The starting design is a 115-residue nanobody that sits against the helices of a tetratricopeptide repeat protein from Nonomuraea wenchangensis, using all three CDRs and some framework. Structures and binding effects alike are computed estimates, and none has been checked by experiment.

Target sequence: MRAYREALRRCPDDRAALSLLGLQLIETGRAAEAVSLLVKVAGGRSRDADLLLVLGTAQLATEPERGRRTLARFLAVAPAGHPAVPRIRDLLLHPVPRYRLNVGT

Starting nanobody: QVQLQESGGGLVQPGGSLRLSCAASGSTSDILSMGWYRQPPGKQREWVATISSGGRTLYADSVKGRFAISRDNAKNTVYLQMNDLKPEDTAVYYCNAFLLFGSSWGQGTQVTVSS

Computed backbone of the complex, before any changes:
Amino acid sequence: MRAYREALRRCPDDRAALSLLGLQLIETGRAAEAVSLLVKVAGGRSRDADLLLVLGTAQLATEPERGRRTLARFLAVAPAGHPAVPRIRDLLLHPVPRYRLNVGT
Amino acid sequence: QVQLQESGGGLVQPGGSLRLSCAASGSTSDILSMGWYRQPPGKQREWVATISSGGRTLYADSVKGRFAISRDNAKNTVYLQMNDLKPEDTAVYYCNAFLLFGSSWGQGTQVTVSS
Repeated sequence: MRAYREALRRCPDDRAALSLLGLQLIETGRAAEAVSLLVKVAGGRSRDADLLLVLGTAQLATEPERGRRTLARFLAVAPAGHPAVPRIRDLLLHPVPRYRLNVGT
Repeated sequence: QVQLQESGGGLVQPGGSLRLSCAASGSTSDILSMGWYRQPPGKQREWVATISSGGRTLYADSVKGRFAISRDNAKNTVYLQMNDLKPEDTAVYYCNAFLLFGSSWGQGTQVTVSS
């Protein structure tokens, strides 16, 4: 995690570093911080599939309907054969996200 | 669940090359990115390189220009090509996968760079 922050200090727009730090925050239960990190660069204008994937995943833990919309945008911009597409497509077809069962309740 | 199997470690002379492989199996569509970490003797684990599922790469400064990470999506396998190896690159190298719901780690493979 420290090396990712150092990469961002040198290049704040480093999209690989943003994606990786975002994933690390999600893994350690800090999804809201991942959203704060990523929403500025992966907002309504972004066509960066990797950033949308990480932002949408973080949002599933914090605001699930927003996360689903972000992941739909991921599907709209992801290149053919992107490895996460099948799983995200399947996730968006199910009306009740299993992930909410683990959110503090 | 995702299982990671590392291979390719070994003993090499300074200036030499090695190629590490990490094969992922199980629920591999859950993988958001894969990468390599290393733990040098007596030091904390440190990040080396990462490749996103979309192919974007990032490297630690200490390996930039010498190491190359790549992915074969059809095989769910990530490679680390290590060139111009130095004694400071001696470590146990771990493969890591970030998933939708956590992470997975390999068992580690030893790389020793010694004259």

Numbering is sequential along each chain, not an antibody scheme. The binder's L32, T50, L58 and F98 cover a greasy strip that includes target L20, L23 and L53. Around it, binder D30 and R56 form salt bridges with target R87 and D48, while binder S52 and the G54 backbone hydrogen-bond to target D50. Each variant is built on and compared with the best design so far, the parent sequence.

For S29K and D30N, both in CDR1, the predicted change in binding is a large decrease. The model cannot place this variant reliably. In the parent, S29 only grazes the target, while D30 pairs with target R87. Removing that negative charge and adding a lysine beside the arginine is plausibly unfavorable.

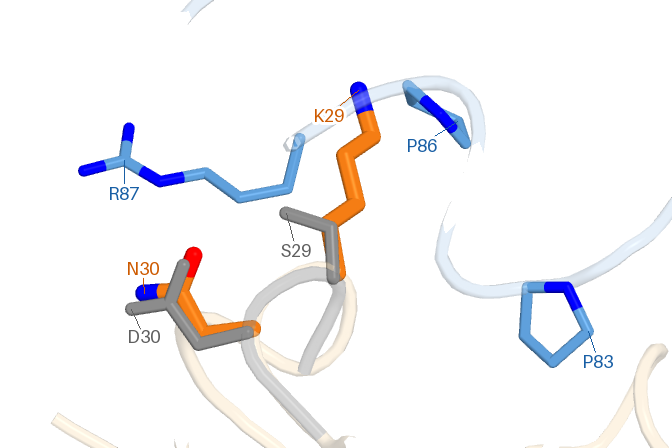
S29K and D30N near target P83, P86 and R87, with old side chains gray, new ones orange and target residues blue. These views use one predicted model apiece and draw its polar contacts as dashes; a bond that most other predictions lack is treated as absent in the text.

G54R with R56Y, in CDR2, is expected to weaken the complex greatly. No dependable structure emerges. Tyrosine cannot replace the salt bridge from R56 to target D48, and arginine may crowd the spot where the G54 backbone meets target D50.

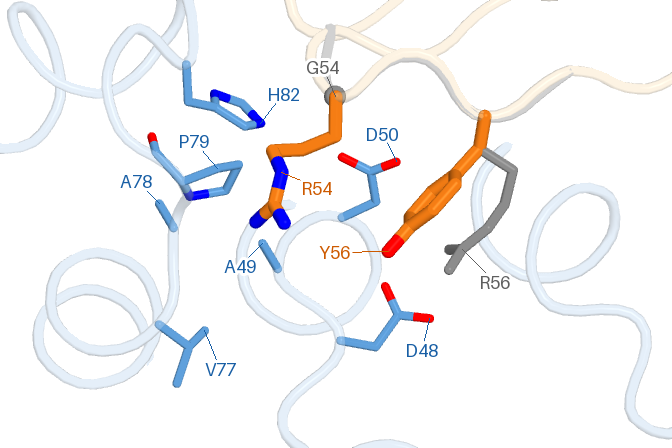
G54R and R56Y laid onto the parent's pose, near target D48, D50 and H82.

With F98P and S103F in CDR3, the modeled hold on the target loosens. The binding geometry becomes uncertain. The parent's F98 lies against target L23 and E27, and S103 hydrogen-bonds to that glutamate. The pair removes both a broad ring and a hydroxyl from this patch, and proline may also distort the loop.

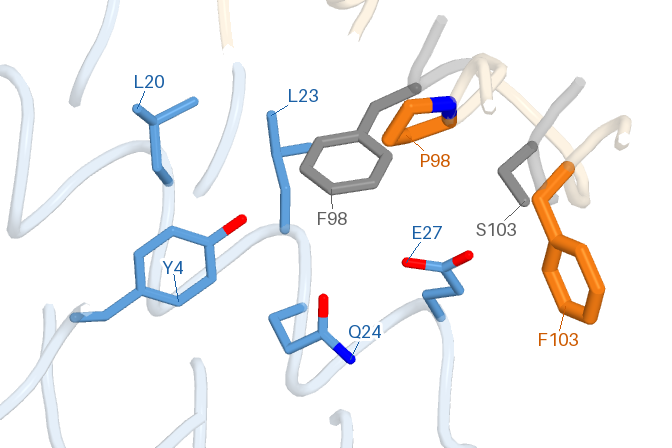
F98P and S103F near target L23, Q24 and E27.

Next come S29L and L32Y, giving a much looser predicted binder than the parent sequence. It finds no convincing position. L32 normally nestles against target L23 and L53, where a longer, polar-tipped ring may not fit, although a contribution from L29 cannot be excluded.

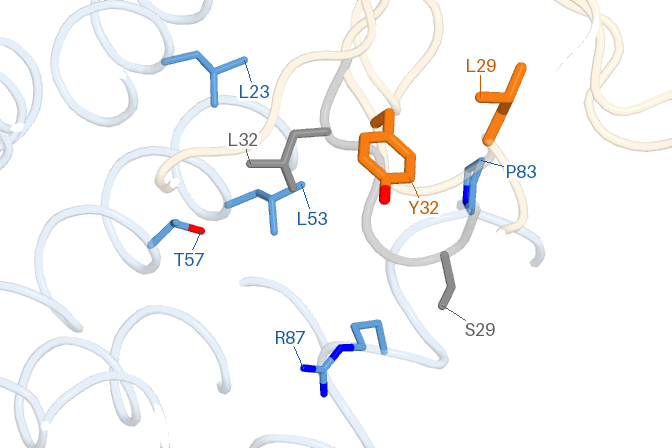
S29L and L32Y laid onto the parent's pose, near target L23, L53 and R87.

Binding-wise, the G54D and S103V variant is predicted to be badly impaired. Its placement is unresolved. The likely problems are an aspartate brought close to target D50, a like charge, and a valine unable to make the serine's hydrogen bond to target E27.

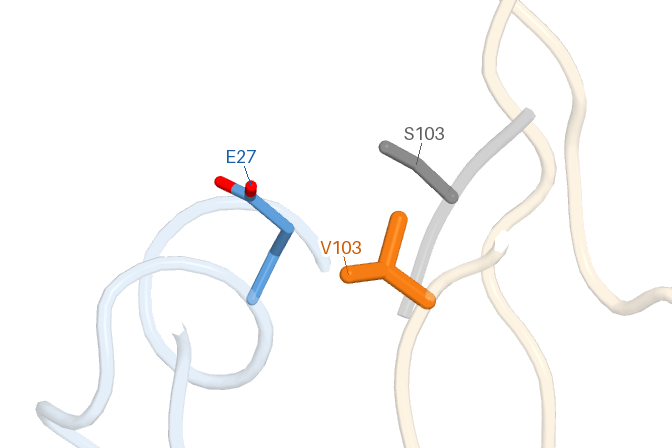
S103V beside target E27.

With I31T, S33T and L100D in place, the binder falls far short of the parent sequence in the predictions. The model settles on no arrangement. I31 and S33 make little contact, whereas L100 rests against target T57 and R87. Aspartate might seem a good partner for that arginine, but it probably sacrifices useful nonpolar contact.

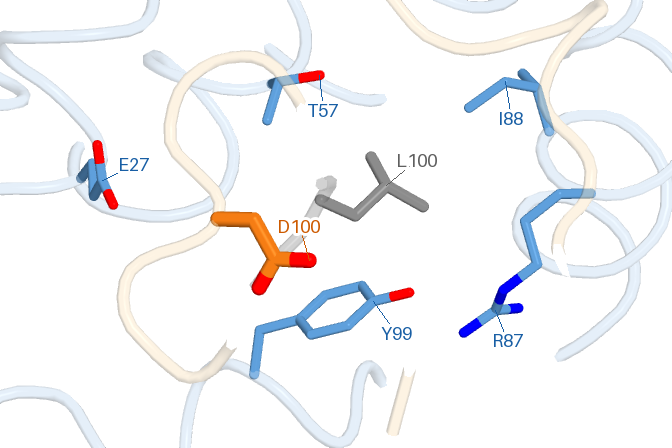
L100D laid onto the parent's pose, near target T57, R87 and I88.

For T50H in CDR2 and L100I in CDR3, the computed effect on binding is a large increase. H50 touches target L20 as threonine did. I100 keeps target R87, gives up T57 and adds a backbone hydrogen bond to target R100. Elsewhere, binder W47 and F98 reach target L20, and binder Y37 hydrogen-bonds to target Q24, while contacts such as binder W47 with target A3 disappear. This suggests a better overall seating, which cannot be assigned to either change alone. Both carry forward.

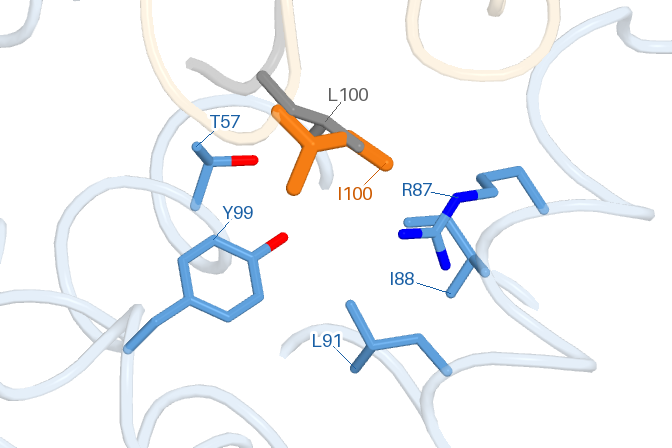
L100I among target T57, R87, I88 and L91.

F98L with F101Y should, by the model, weaken the complex considerably. No trustworthy pose results. In the parent, F98 spans target L20, L23, Q24 and E27, and F101 lies against target Y99 and R100. Leucine probably covers too little of the first patch, and the added hydroxyl may suit the second poorly.

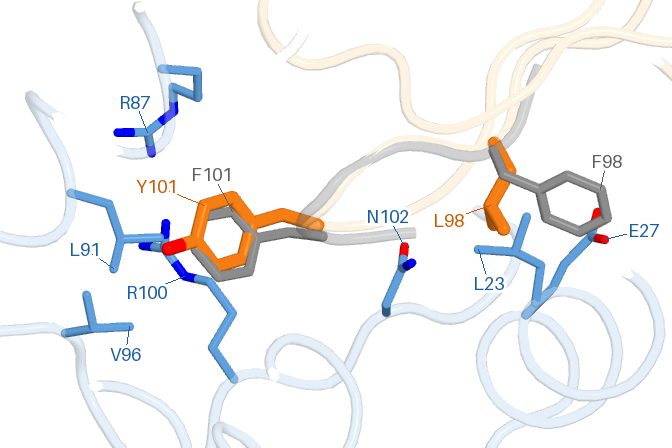
F98L and F101Y with target L23, E27, L91 and R100.

With R56S and F98R, the predicted grip slackens sharply. R98 makes an attractive-looking salt bridge to target E27 and a hydrogen bond to Q24, but leaves L20. S56 loses the bridge to target D48, binder Y37 and W105 lose their hydrogen bonds to target Q24 and E27, and binder K64 approaches the like-charged target R10. The new polar contacts apparently do not repay these costs.

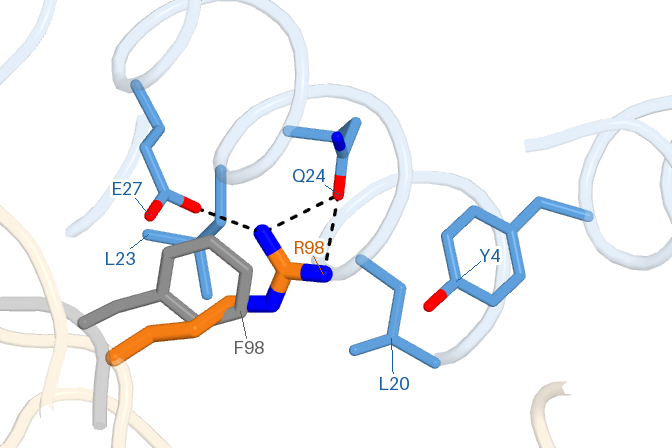
F98R beside target L20, L23, Q24 and E27.

The next variant combines D30E, H50I and R56K, and is modeled as a far looser binder than the parent sequence. Its orientation is uncertain. Both charges are conserved, but the salt bridges to target R87 and D48 may depend on side-chain length and shape. Equally, isoleucine may fit against target L20 less well than histidine.

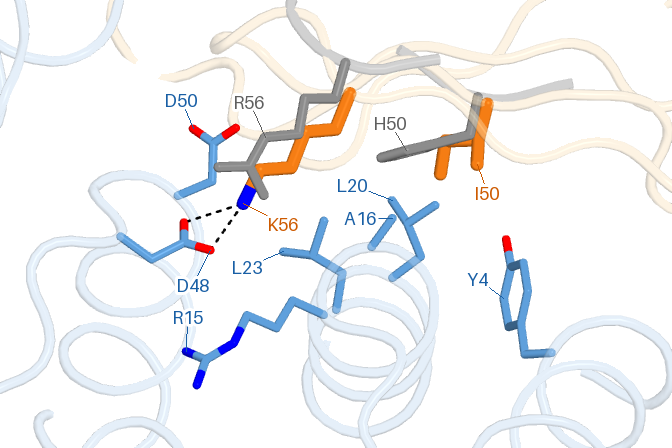
H50I and R56K near target A16, L20, D48 and D50.

In predicted binding, the S29W, S33W and F101Y variant is strongly impaired. Both tryptophans replace marginal contacts with broad ones, W29 on target P86, R87 and D90, and W33 on target A16, S19, L20 and L23. However, Y101 now only brushes the target, binder W47 leaves target L20, and the hydrogen bonds from binder G54 and W105 vanish. Added bulk may be displacing contacts that matter more.

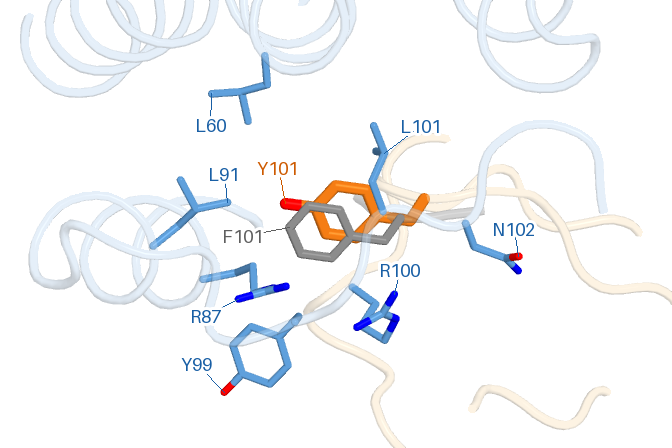
F101Y near target L60, L91, Y99 and R100.

With G54T and F98Y in place, the binder is predicted to outperform the parent sequence. T54 keeps the backbone hydrogen bond to target D50, adds another and touches target P79. Y98 covers the same residues as phenylalanine. Binder S53 also gains hydrogen bonds to target D50 and H82, and binder I100 reaches target I88. A small hydroxyl-bearing residue plausibly suits the aspartate, though the two changes are not separated. Both are kept.

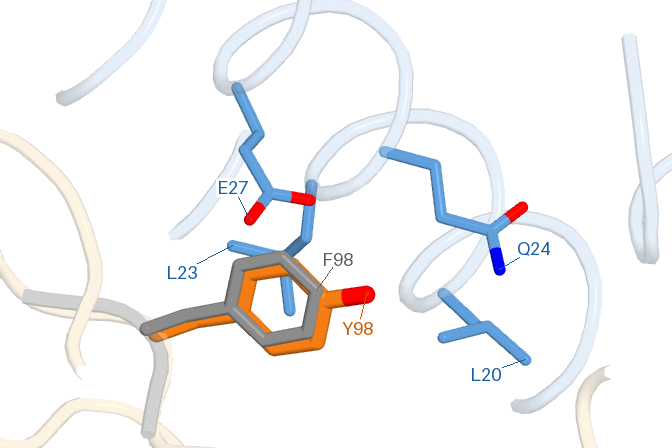
F98Y against target L20, L23, Q24 and E27.

For S52D and Y98L, the expected change in binding is a steep decrease. The model offers no credible placement. Aspartate replaces a hydrogen-bond donor to target D50 with a probably repulsive charge, and leucine again removes the ring that lies across target L20 and L23.

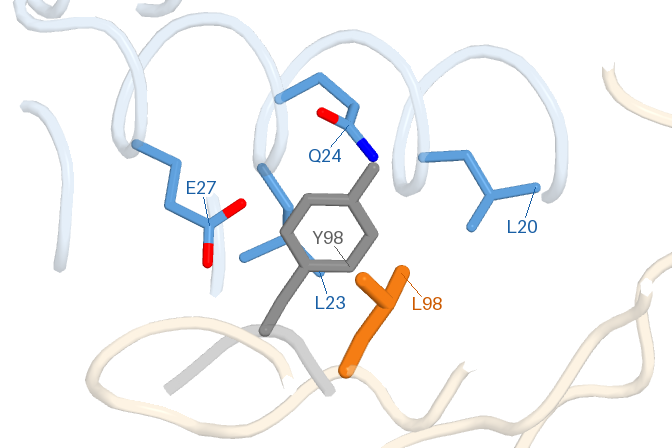
Y98L beside target L20, L23, Q24 and E27.

S53P together with F101G is expected to weaken the complex. P53 trades hydrogen bonds to target D50 and H82 for packing against H82 and P83. G101 abandons everything the phenylalanine touched, by now target L60, L91, Y99 and R100, and binder I100 slips off target I88. The missing ring looks like the greater cost, but that is an inference.

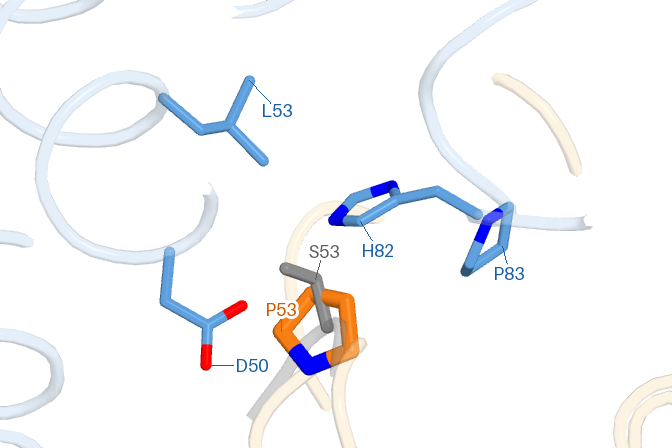
S53P near target D50, H82 and P83.

With H50M, T54H and I100V, the computed hold becomes much looser. No clear pose is found. The changes disturb the binder's contacts with target L20, D50, and R87 and I88, respectively. Histidine may be too large for position 54 and valine too short for position 100, but the individual effects are unknown.

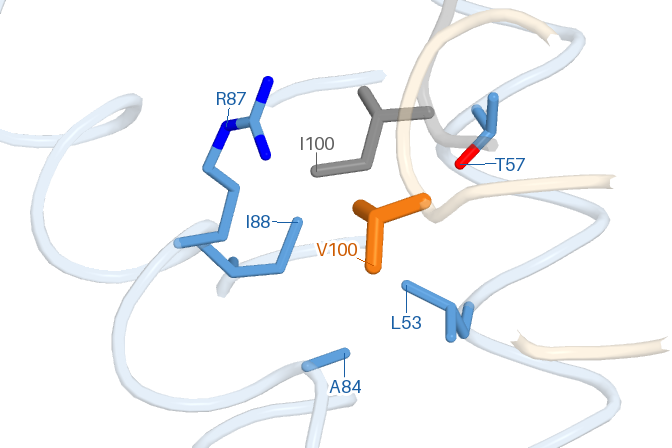
I100V near target T57, R87 and I88.

L58V and F101G come next, and the result is a looser predicted binder than the parent sequence. The shorter V58 keeps target A16 and A17 but no longer reaches L20, and G101 again has no steady contact. Binder W105 also loses its hydrogen bond to target E27. A second decline involving G101 supports a role for the phenylalanine without proving it.

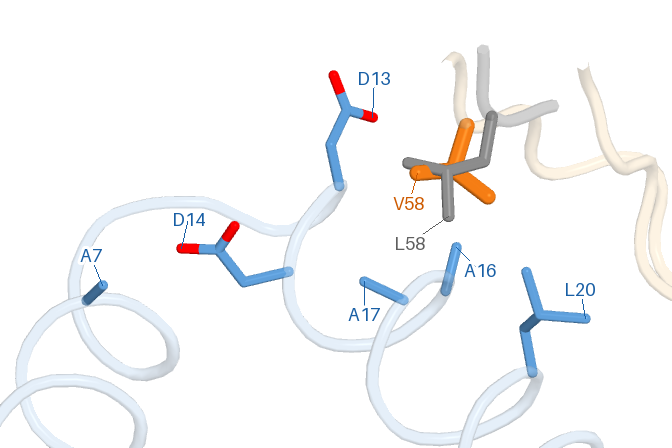
L58V near target A16, A17 and L20.

As for binding, the L58V and Y98R variant is modeled as impaired. R98 again bonds to target Q24 and E27, and both new side chains lose target L20. Binder Y37 leaves target Q24, and binder K64 nears target R10, just as in the earlier arginine variant. Uncovering L20 is a reasonable explanation.

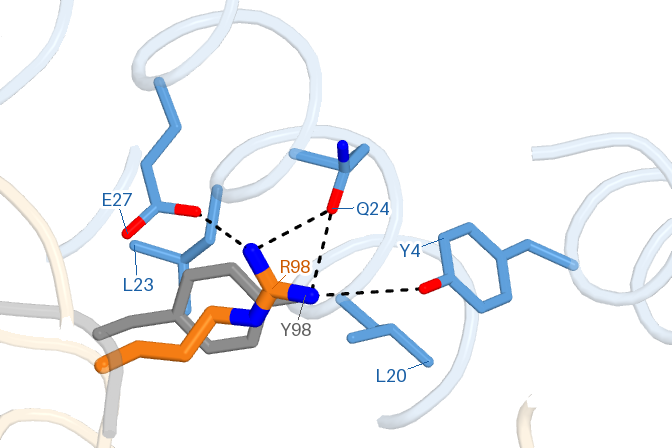
Y98R beside target L20, L23, Q24 and E27.

With S52F, S53P and L58V in place, the binder beats the parent sequence in the predictions. F52 gives up the serine's hydrogen bond to target D50 but spreads across target A16, S19, L20, L23 and D50. P53 sits on target H82 and P83, and this time V58 retains target L20. Binder S29 gains a hydrogen bond to the backbone of target P83, while binder T54 loses its backbone bond to target D50. The new ring is the likeliest source of the gain, though it is never tested alone. P53 and V58 both appeared in weaker variants, so a combined result is no verdict on each change. All three carry forward.

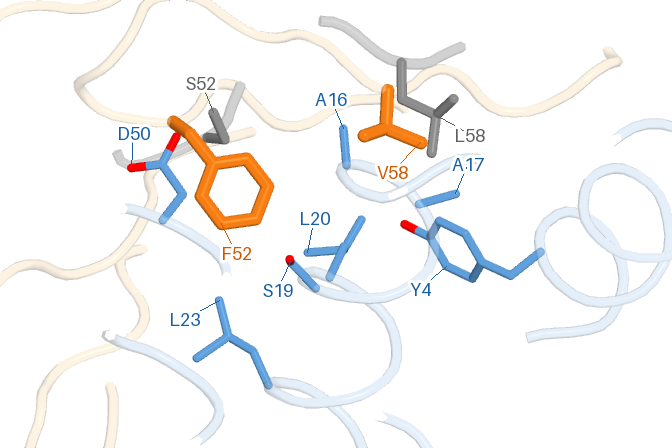
S52F and L58V against target A16, S19, L20, L23 and D50.

This last variant is the best overall, carrying T50H, S52F, S53P, G54T, L58V, F98Y and L100I. Its interface is modeled with confidence, and it is predicted to bind far better than the start.

Final nanobody: QVQLQESGGGLVQPGGSLRLSCAASGSTSDILSMGWYRQPPGKQREWVAHIFPTGRTVYADSVKGRFAISRDNAKNTVYLQMNDLKPEDTAVYYCNAYLIFGSSWGQGTQVTVSS

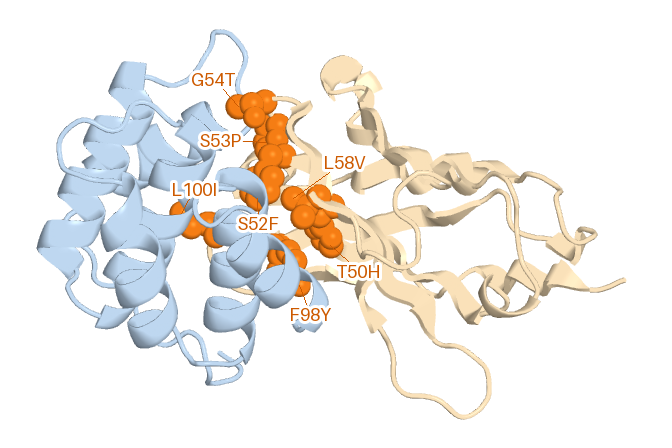
The whole final complex, with the target pale blue, the binder pale orange and side chains that differ from the start as orange spheres.

Above all, the predictions favor covering the target's L20 and L23 strip with well-fitted, largely nonpolar side chains. On the binder, that means aromatic rings at 52 and 98, supported by L32, W47, H50 and a small aliphatic residue at 58. Binder F101 covers a second greasy patch at target L60 and L91, and P53 suits target H82 and P83 in the final setting.

Around the edge, they favor complementary polar groups: binder D30 for target R87, R56 for target D48, a small hydroxyl at 54 for target D50, Y37 for target Q24 and S103 for target E27. Since every variant combines changes, the cautions are inferences. The predictions argue against acidic residues beside target D50, large side chains at binder 54, losing the ring at 98 or 101 (even for a salt bridge at 98), and adding bulk that displaces existing contacts.